The target is the septum formation inhibitor of Enterobacteriaceae.

Target sequence: MSNTPIELKGSSFTLSVVHLHDANPEVIRQALEDKIAQAPAFLRHAPVVVNIASIEEEVEWRAINEAIAATGLRIMGVSGCKIPRLKTEIDRAGIPLLTEGKEKASRPAPSEPTRRRQLLVRSQKRV

Starting nanobody, numbered sequentially along the chain: QVQLVETGGGLVQPGGSLRLSCTASGFTFSYYSMNWVRQAPGKGLEWLSLIKSSGGYTSYADSVKGRFTISRDNAKNTLYLQMNSLQPDDTAVYFCARSKGGYIVKSLSGVDHWGQGTQVTVSS

Predicted complex (target, then binder):
Amino acid sequence: MSNTPIELKGSSFTLSVVHLHDANPEVIRQALEDKIAQAPAFLRHAPVVVNIASIEEEVEWRAINEAIAATGLRIMGVSGCKIPRLKTEIDRAGIPLLTEGKEKASRPAPSEPTRRRQLLVRSQKRV
Amino acid sequence: QVQLVETGGGLVQPGGSLRLSCTASGFTFSYYSMNWVRQAPGKGLEWLSLIKSSGGYTSYADSVKGRFTISRDNAKNTLYLQMNSLQPDDTAVYFCARSKGGYIVKSLSGVDHWGQGTQVTVSS
């Protein structure tokens, strides 16, 4: 019938989530370098999502982004942003604003494959 | 090891202009918002201006808006304040100040490090 050069499908991927609890770019960089040194085969150049739910004031996002990138990590998206001006800045930088689904799946739900993948992401972030 | 060194202060007549510089060292200058603050004789500290780490956003206190211009050169680790239309009540010690790590707070409470200041005197 038709010959299509592509197929668009939804899928799920497991990524590490970096939860920021401090906005100081130098503190963030050092802490990430320490974590990477503990698991270099896993974390070196890894793609990550950065969760900023704990950040409740205006911050220097460009500087934070540079500090994380300097460790070799690749920021694939940001979750948990509560500050409208900061959302605009992140969006202008071409970084996706994401919604994490782990709160909706706080305990096992019957027969939901997506539920298991989101639970794995939560378990992986217990460091 | 954080150092902020102000230069460019001096004596100027009313209506005159002056440009202050602040050279930063001991930290990654391009990570931080920077501020100018002044202290006039017999007064407390007055926050004047903030510039974001990239230089793309500036903010001013009402008392200096339209007369003062904050700028920065991240390649030279230098912060600037261009002061125009100076009046005697602009007489003060002017301080270069670094914002708390990663934050953008347009007030004295947002500052974590100070220079020693440079004296500006506006007098006939």
């Amino acid at each position: 019938m038709s010959n299509t050069p592509i197929e668009l499908k939804g899928s799920s991927f497991t990524l590490s989530v970096v939860h920021l609890h401090d906005a100081n770019p130098e503190v963030i960089r050092q802490a990430l370098e320490d974590k990477i040194a503990q698991a270099p085969a896993f974390l070196r150049h890894a793609p990550v999502v950065v969760n900023i739910a704990s950040i409740e004031e205006e911050v220097e996002w460009r500087a934070i982004n540079e500090a994380i990138a300097a460790t070799g990590l690749r920021i694939m998206g940001v979750s948990g942003c509560k500050i409208p001006r900061l959302k605009t800045e992140i969006d202008r930088a071409g970084i996706p604003l994401l919604t994490e689904g782990k709160e909706k799946a706080s305990r096992p739900a019957p027969s939901e494959p997506t539920r298991r993948r989101q639970l794995l992401v939560r378990s992986q972030k217990r460091v | 090891q954080v150092q902020l060194v102000e230069t460019g202060g001096g004596l100027v007549q009313p209506g005159g202009s002056l440009r202050l510089s602040c050279t930063a060292s001991g930290f990654t200058f391009s990570y931080y918002s920077m501020n100018w603050v002044r202290q006039a004789p017999g007064k407390g500290l007055e926050w004047l201006s903030l510039i974001k780490s990239s230089g793309g956003y500036t903010s001013y206190a009402d008392s200096v808006k339209g007369r003062f211009t904050i700028s920065r050169d991240n390649a030279k680790n230098t912060l600037y304040l261009q002061m125009n239309s100076l009046q005697p009540d602009d007489t003060a010690v002017y301080f270069c100040a670094r914002s708390k790590g990663g934050y953008i707070v347009k007030s004295l409470s947002g500052v974590d490090h100070w220079g020693q200041g440079t004296q500006v005197t506006v007098s006939s």

All structures and mutation effects described here are inferred from computational predictions, and none is measured.

The first step makes S33T in CDR1 of the binder, where S33 hydrogen bonds to target E60 through both its backbone and its side chain. With this mutation, binding should weaken relative to the starting design, which remains the reference. The variant cannot be placed reliably on the target, so its contacts are unknown. Threonine keeps the hydroxyl, but its extra methyl group may disturb a close fit around E60.

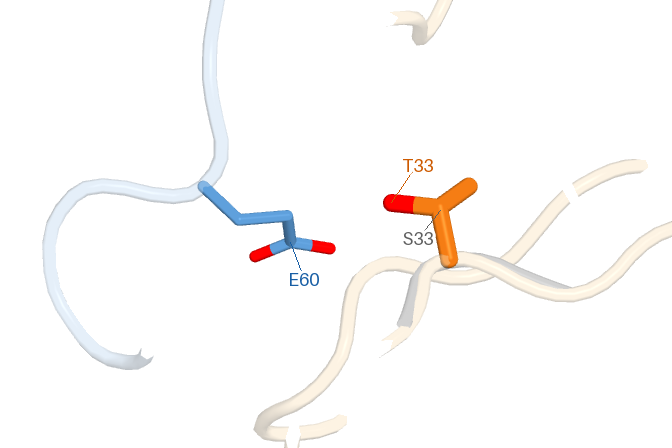
S33T overlaid on the reference pose beside target E60, with the old side chain in gray, the new one in orange and the target residue in blue. Here and below, any dashes link polar atoms that lie close in one sampled model; the text follows the consensus of the predictions, so the two can differ.

V105R changes a CDR3 valine that only grazes target E57. Predicted binding by the variant far surpasses that of the reference. R105 forms a salt bridge with E57, and binder Y31 gains a hydrogen bond to target R29. The long, positive side chain probably engages an acidic loop residue that valine cannot use. This variant becomes the reference.

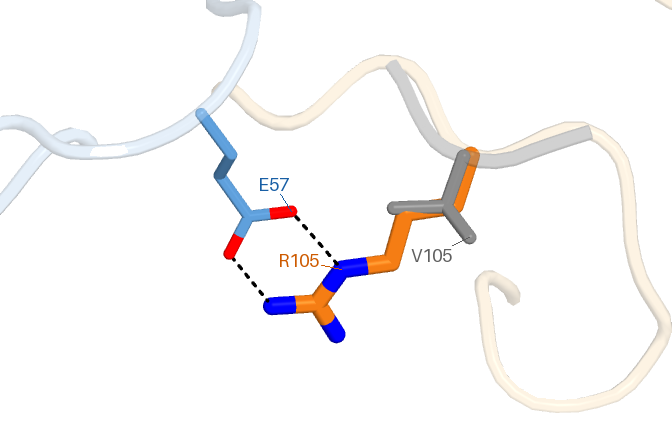
V105R beside target E57.

Y31I replaces a CDR1 tyrosine that lies against the target's helical residues P25, E26, A63 and A67 and hydrogen bonds to R29. The prediction is much worse binding, and Y31 stays. No dependable bound arrangement emerges. A shorter, branched side chain probably cannot cover the surface that the aromatic ring spans.

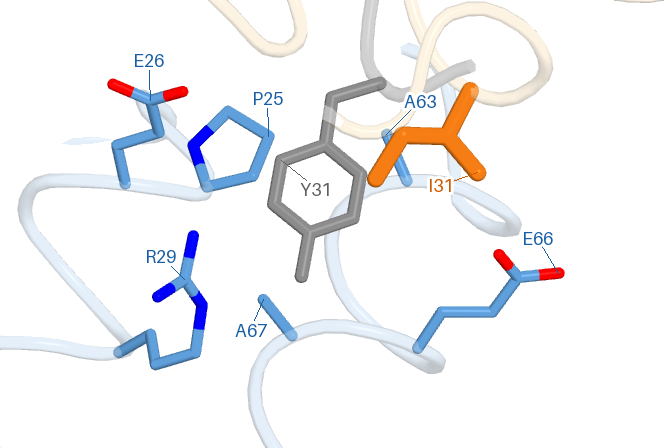
Y31I with target P25, E26, R29, A63, E66 and A67.

Y32F removes the hydroxyl from the neighboring tyrosine, which hydrogen bonds to target N24 and E26 and rests against E26. Predicted affinity falls sharply, and the mutation is dropped. The variant's position on the target is uncertain. Since the ring is preserved, the loss suggests that the hydroxyl's polar contacts matter here.

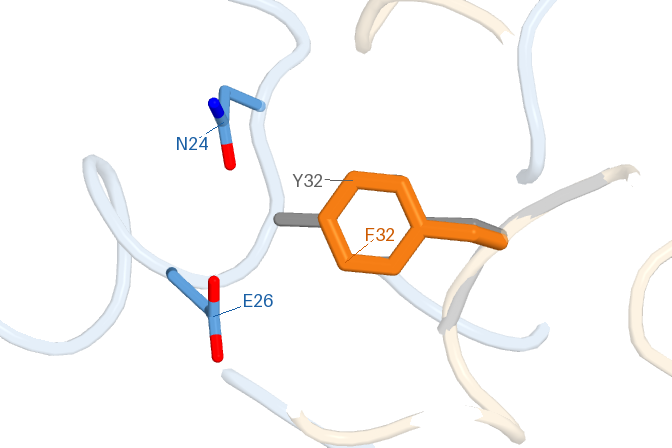
Y32F overlaid on the reference pose, with target N24 and E26.

S54D puts an acid in place of a CDR2 serine that sits against target R62. With it, the binder is expected to hold the target more tightly. D54 still sits against R62, while binder Y31 loses its hydrogen bond to target R29. A negative charge near arginine is plausibly favorable, but no salt bridge appears, so the contacts alone do not explain the gain. The reference now carries V105R and S54D.

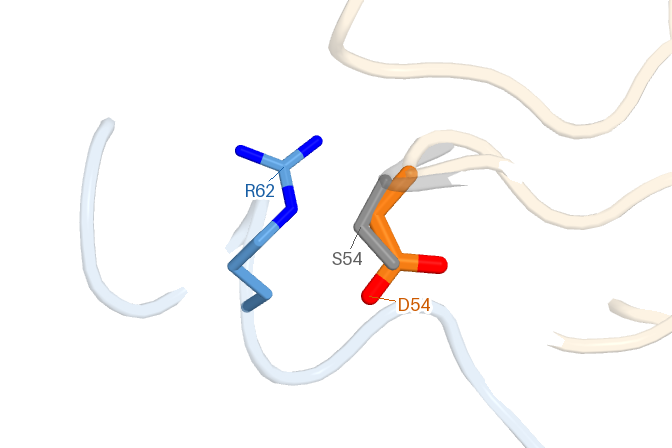
S54D beside target R62.

The next step applies Y31I to this new reference, in which Y31 contacts target P25, E26, A63 and A67. The modelled interaction weakens greatly, and tyrosine is retained. I31 contacts only target R62, and binder T28 and Y32 lose hydrogen bonds to target E26 and N24, respectively. Binder K52 gains contacts with target E58 and V59, including a salt bridge to E58, but these apparently cannot make up for a loosened CDR1.

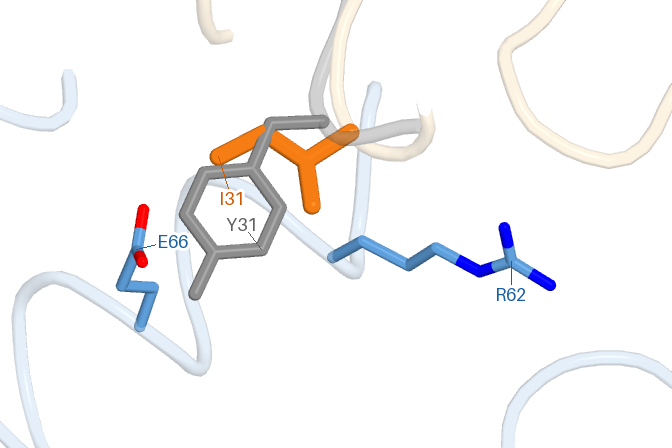
Y31I with target R62 and E66, the reference binder overlaid on the variant's pose.

S53R lengthens a CDR2 serine that lies against target E60, hydrogen bonds to it through backbone and side chain, and also bonds to target R62. Computed binding trails far behind the reference, which is unchanged. The prediction yields no trustworthy complex. Although arginine complements the charge of E60, it is probably too bulky for this site, and it may be repelled by R62.

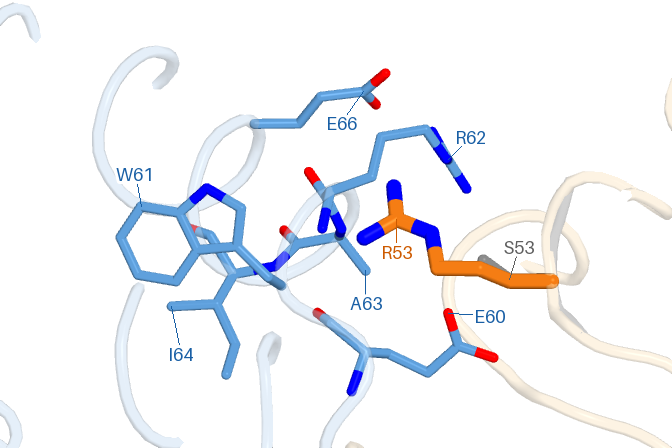
S53R overlaid on the reference pose, with target E60, W61, R62, A63, I64 and E66.

R105V restores the starting valine in place of the arginine that pairs with target E57. The predicted result is far worse, so R105 is kept. V105 makes only glancing contact with E57, and no other contacts change. This supports the salt bridge as the main source of arginine's advantage.

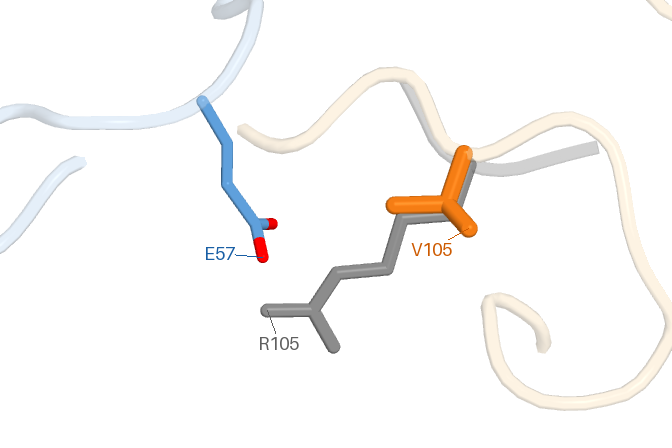
R105V beside target E57.

I104W enlarges a CDR3 residue that lies along target E58, V59 and E60 and shares a backbone hydrogen bond with E58. Predicted affinity falls, and I104 stays. W104 touches the same loop residues, reaches target R85 and bonds to the V59 backbone, but the backbone bond with E58 is gone. Elsewhere, binder D54 gains a salt bridge with target R62, and binder S53 no longer rests on E60. The larger ring may cost more in backbone alignment than it adds in surface contact.

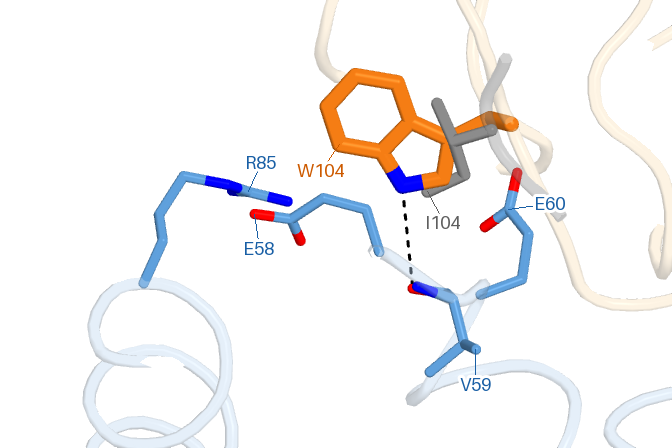
I104W with target E58, V59, E60 and R85.

Y31W places a larger aromatic group where tyrosine covers target P25, E26, A63 and A67. The binder is expected to bind more avidly as a result. W31 keeps those contacts, extends to target R29 and E66, and hydrogen bonds to E66. Binder Y32 loses a hydrogen bond to E26 but settles against target N24 and P25. The indole probably covers the helical surface more fully while offering its NH to the acid. W31 joins D54 and R105 in the reference.

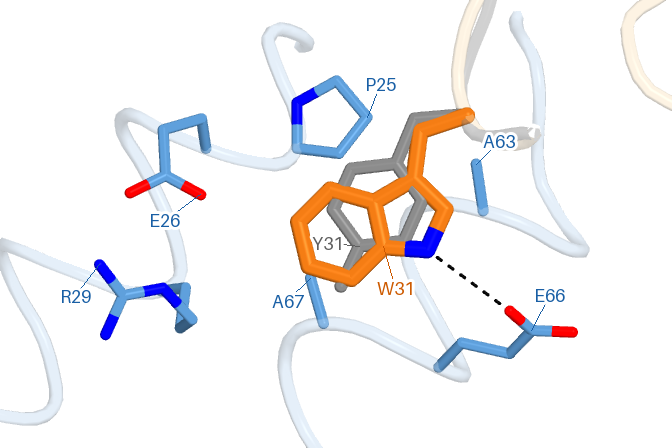
Y31W with target P25, E26, R29, A63, E66 and A67.

W31E exchanges that tryptophan, with its broad helical contact and its bond to target E66, for an acid. Binding should weaken severely, and the mutation is not carried forward. The variant has no reliable placement. Glutamate lacks the flat nonpolar face of the ring and would bring negative charge close to target E26 and E66, either of which could account for the loss.

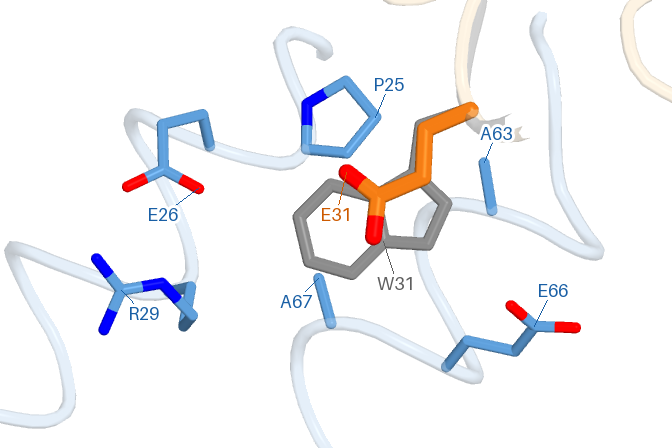
W31E overlaid on the reference pose, with target P25, E26, R29, A63, E66 and A67.

Y103D replaces the CDR3 tyrosine that rests on target A23, E57 and V59. Predicted binding falls far short of the reference, which keeps Y103. D103 finds no stable partner, and the binder shifts on the target. Binder S33 and G102 lose their backbone bonds to target E60, and binder K52 loses its salt bridge to target E89, although binder K100 now meets target N24 and pairs with E57. The ring likely helps seat CDR3, a role that a short acid near E57 is poorly suited to fill.

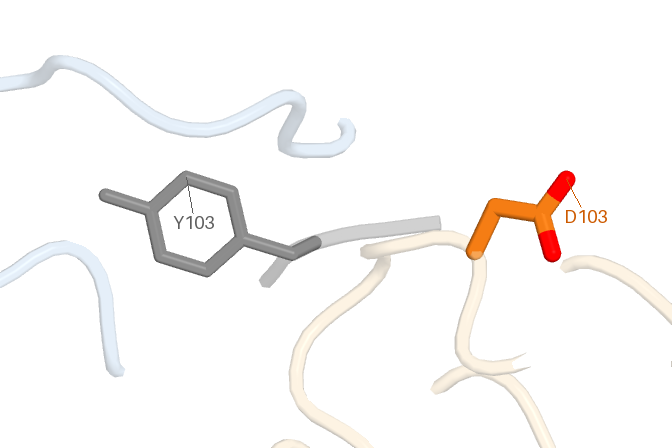
Y103D, with the reference binder overlaid on the variant's pose.

K52S shortens the CDR2 lysine that forms a salt bridge with target E89. The prediction is worse binding, and K52 is retained. S52 merely brushes target E60, and the other contacts persist. Loss of the charge pair is the simplest explanation.

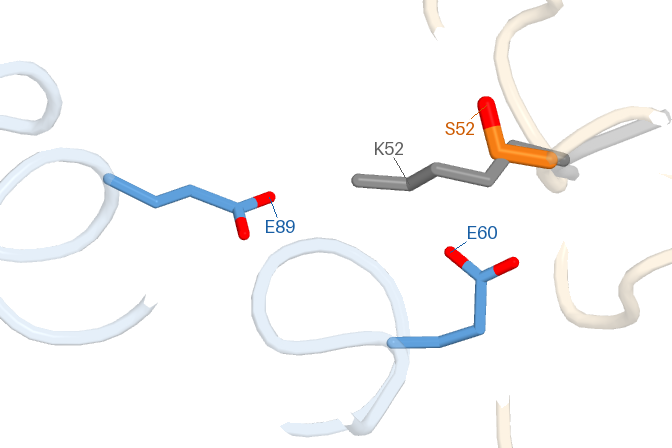
K52S with target E60 and E89.

G101V adds a branched side chain to a CDR3 glycine that makes only light contact with target A23, N24 and P25. Computed affinity drops steeply, leaving the reference as it is. No convincing bound structure is obtained. Glycine may be needed because space is tight or because the loop adopts a shape that other residues resist.

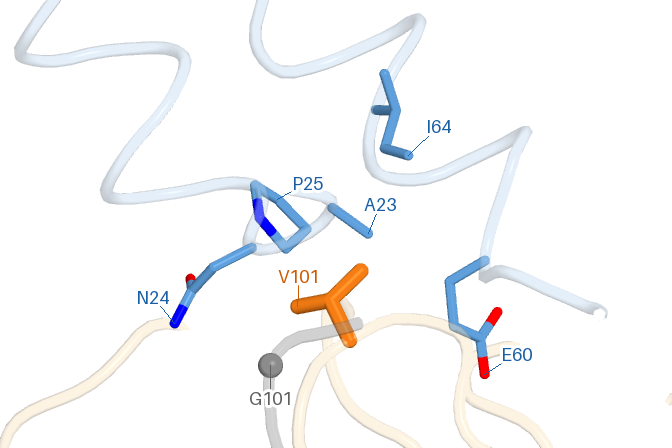
G101V overlaid on the reference pose, with target A23, N24, P25, E60 and I64.

G101Q puts a flexible, polar side chain at the same position, next to target A23, N24 and P25. This variant is expected to bind much less avidly and is also set aside. Its placement is again unresolved. Similar losses with two such different residues suggest that the difficulty lies in having a side chain here, more than in its polarity.

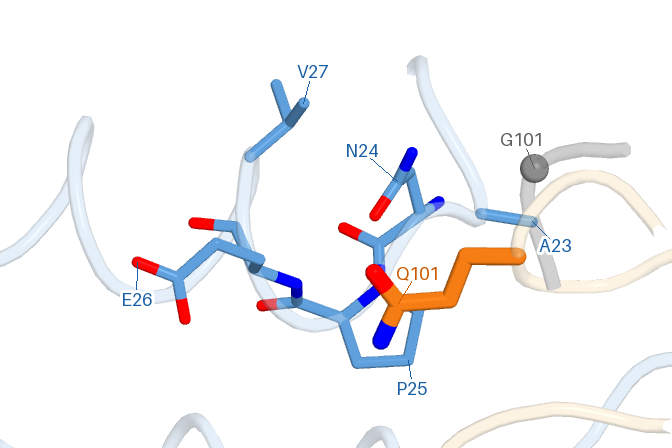
G101Q overlaid on the reference pose, with target A23, N24, P25, E26 and V27.

G102F adds a ring to the adjacent glycine, whose backbone hydrogen bonds to the backbone of target E60. The modelled interaction weakens greatly, so G102 stays. F102 keeps that bond and contacts target A23, N24, P25, E60 and A63, while binder K52 gains links to target E58 and V59. However, binder W31 loses its packing against target R29 and E66, binder S30 loses its bond to target R62, and binder D54 comes near the like charge of target E89. The ring appears to make room for itself at the expense of CDR1.

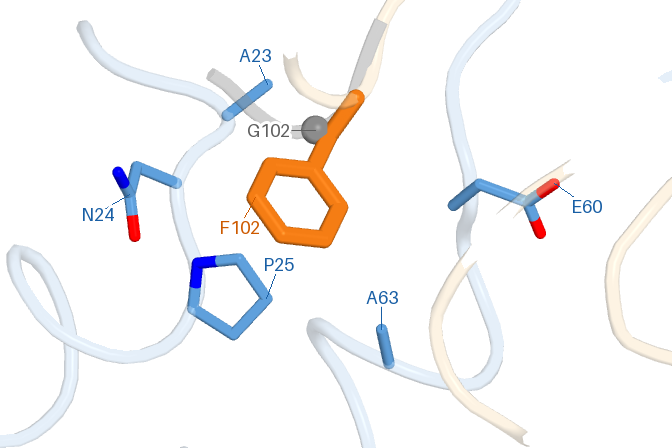
G102F with target A23, N24, P25, E60 and A63.

Another step applies S53R to the reference that now contains W31, where S53 still hydrogen bonds to target E60 and R62. Predicted binding again lags far behind, and serine is kept. The complex cannot be modelled with confidence. The same result in both backgrounds points to a local need for a small polar residue.

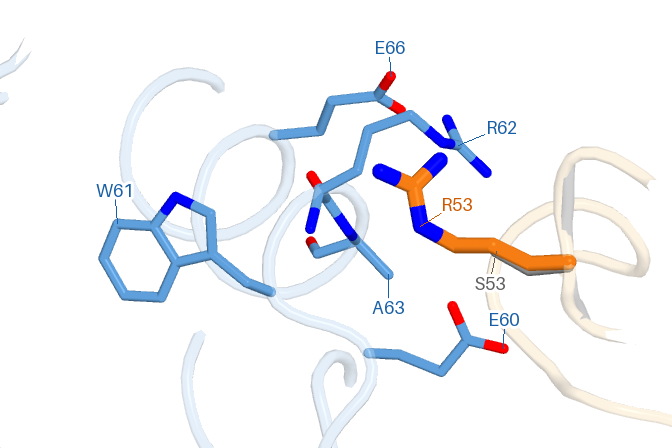
S53R overlaid on the reference pose, with target E60, W61, R62, A63 and E66.

W31H substitutes a smaller ring for the tryptophan that spans target P25, E26, R29, A63, E66 and A67 and bonds to E66. The prediction is far worse binding, and W31 stays. H31 preserves the hydrogen bond but packs only against A63, and binder Y32 loses its contacts with target N24 and P25. The E66 bond therefore seems insufficient without broad aromatic coverage, a reading that also fits tyrosine, isoleucine and glutamate at this position.

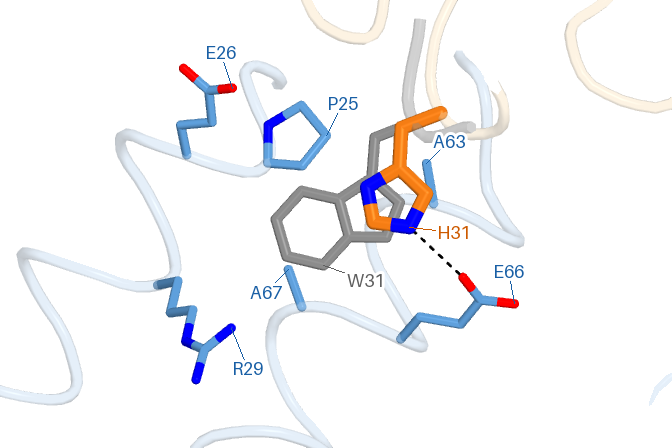
W31H with target P25, E26, R29, A63, E66 and A67.

The best design of the series carries Y31W, S54D and V105R. It is predicted to bind far better than the starting nanobody, and its interface is modelled with confidence.

Final sequence: QVQLVETGGGLVQPGGSLRLSCTASGFTFSWYSMNWVRQAPGKGLEWLSLIKSDGGYTSYADSVKGRFTISRDNAKNTLYLQMNSLQPDDTAVYFCARSKGGYIRKSLSGVDHWGQGTQVTVSS

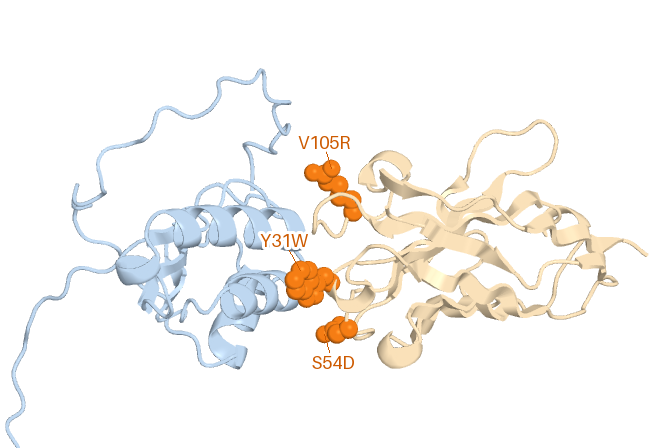
The whole final complex, with the target in pale blue, the binder in pale orange and the side chains that differ from the start as orange spheres.

The predictions favor a binder that covers the target's helical surface while gripping its acidic loop from E57 to E60. On the helical side, binder position 31 needs a large aromatic residue, with tryptophan ahead of tyrosine and with histidine, isoleucine and glutamate strongly disfavored. Position 32 favors tyrosine, hydroxyl included, near target N24 and E26. On the loop side, target E60 is held by the small polar binder residues S33 and S53 and by the backbone of G102. Binder Y103 supplies an aromatic face, and I104 lies along the loop while pairing with the backbone of target E58.

Complementary charges are favored around this core: binder R105 with target E57, binder K52 with target E89 and, with less structural support, binder D54 near target R62. The changes to avoid are removing either salt bridge, placing acids at binder positions 31 or 103, adding bulk at 33, 53 or 104, and replacing the glycines at 101 and 102. Extra contact from a larger side chain is predicted to help at position 31, but not at 102 or 104, where it comes with the loss of backbone hydrogen bonds across the interface.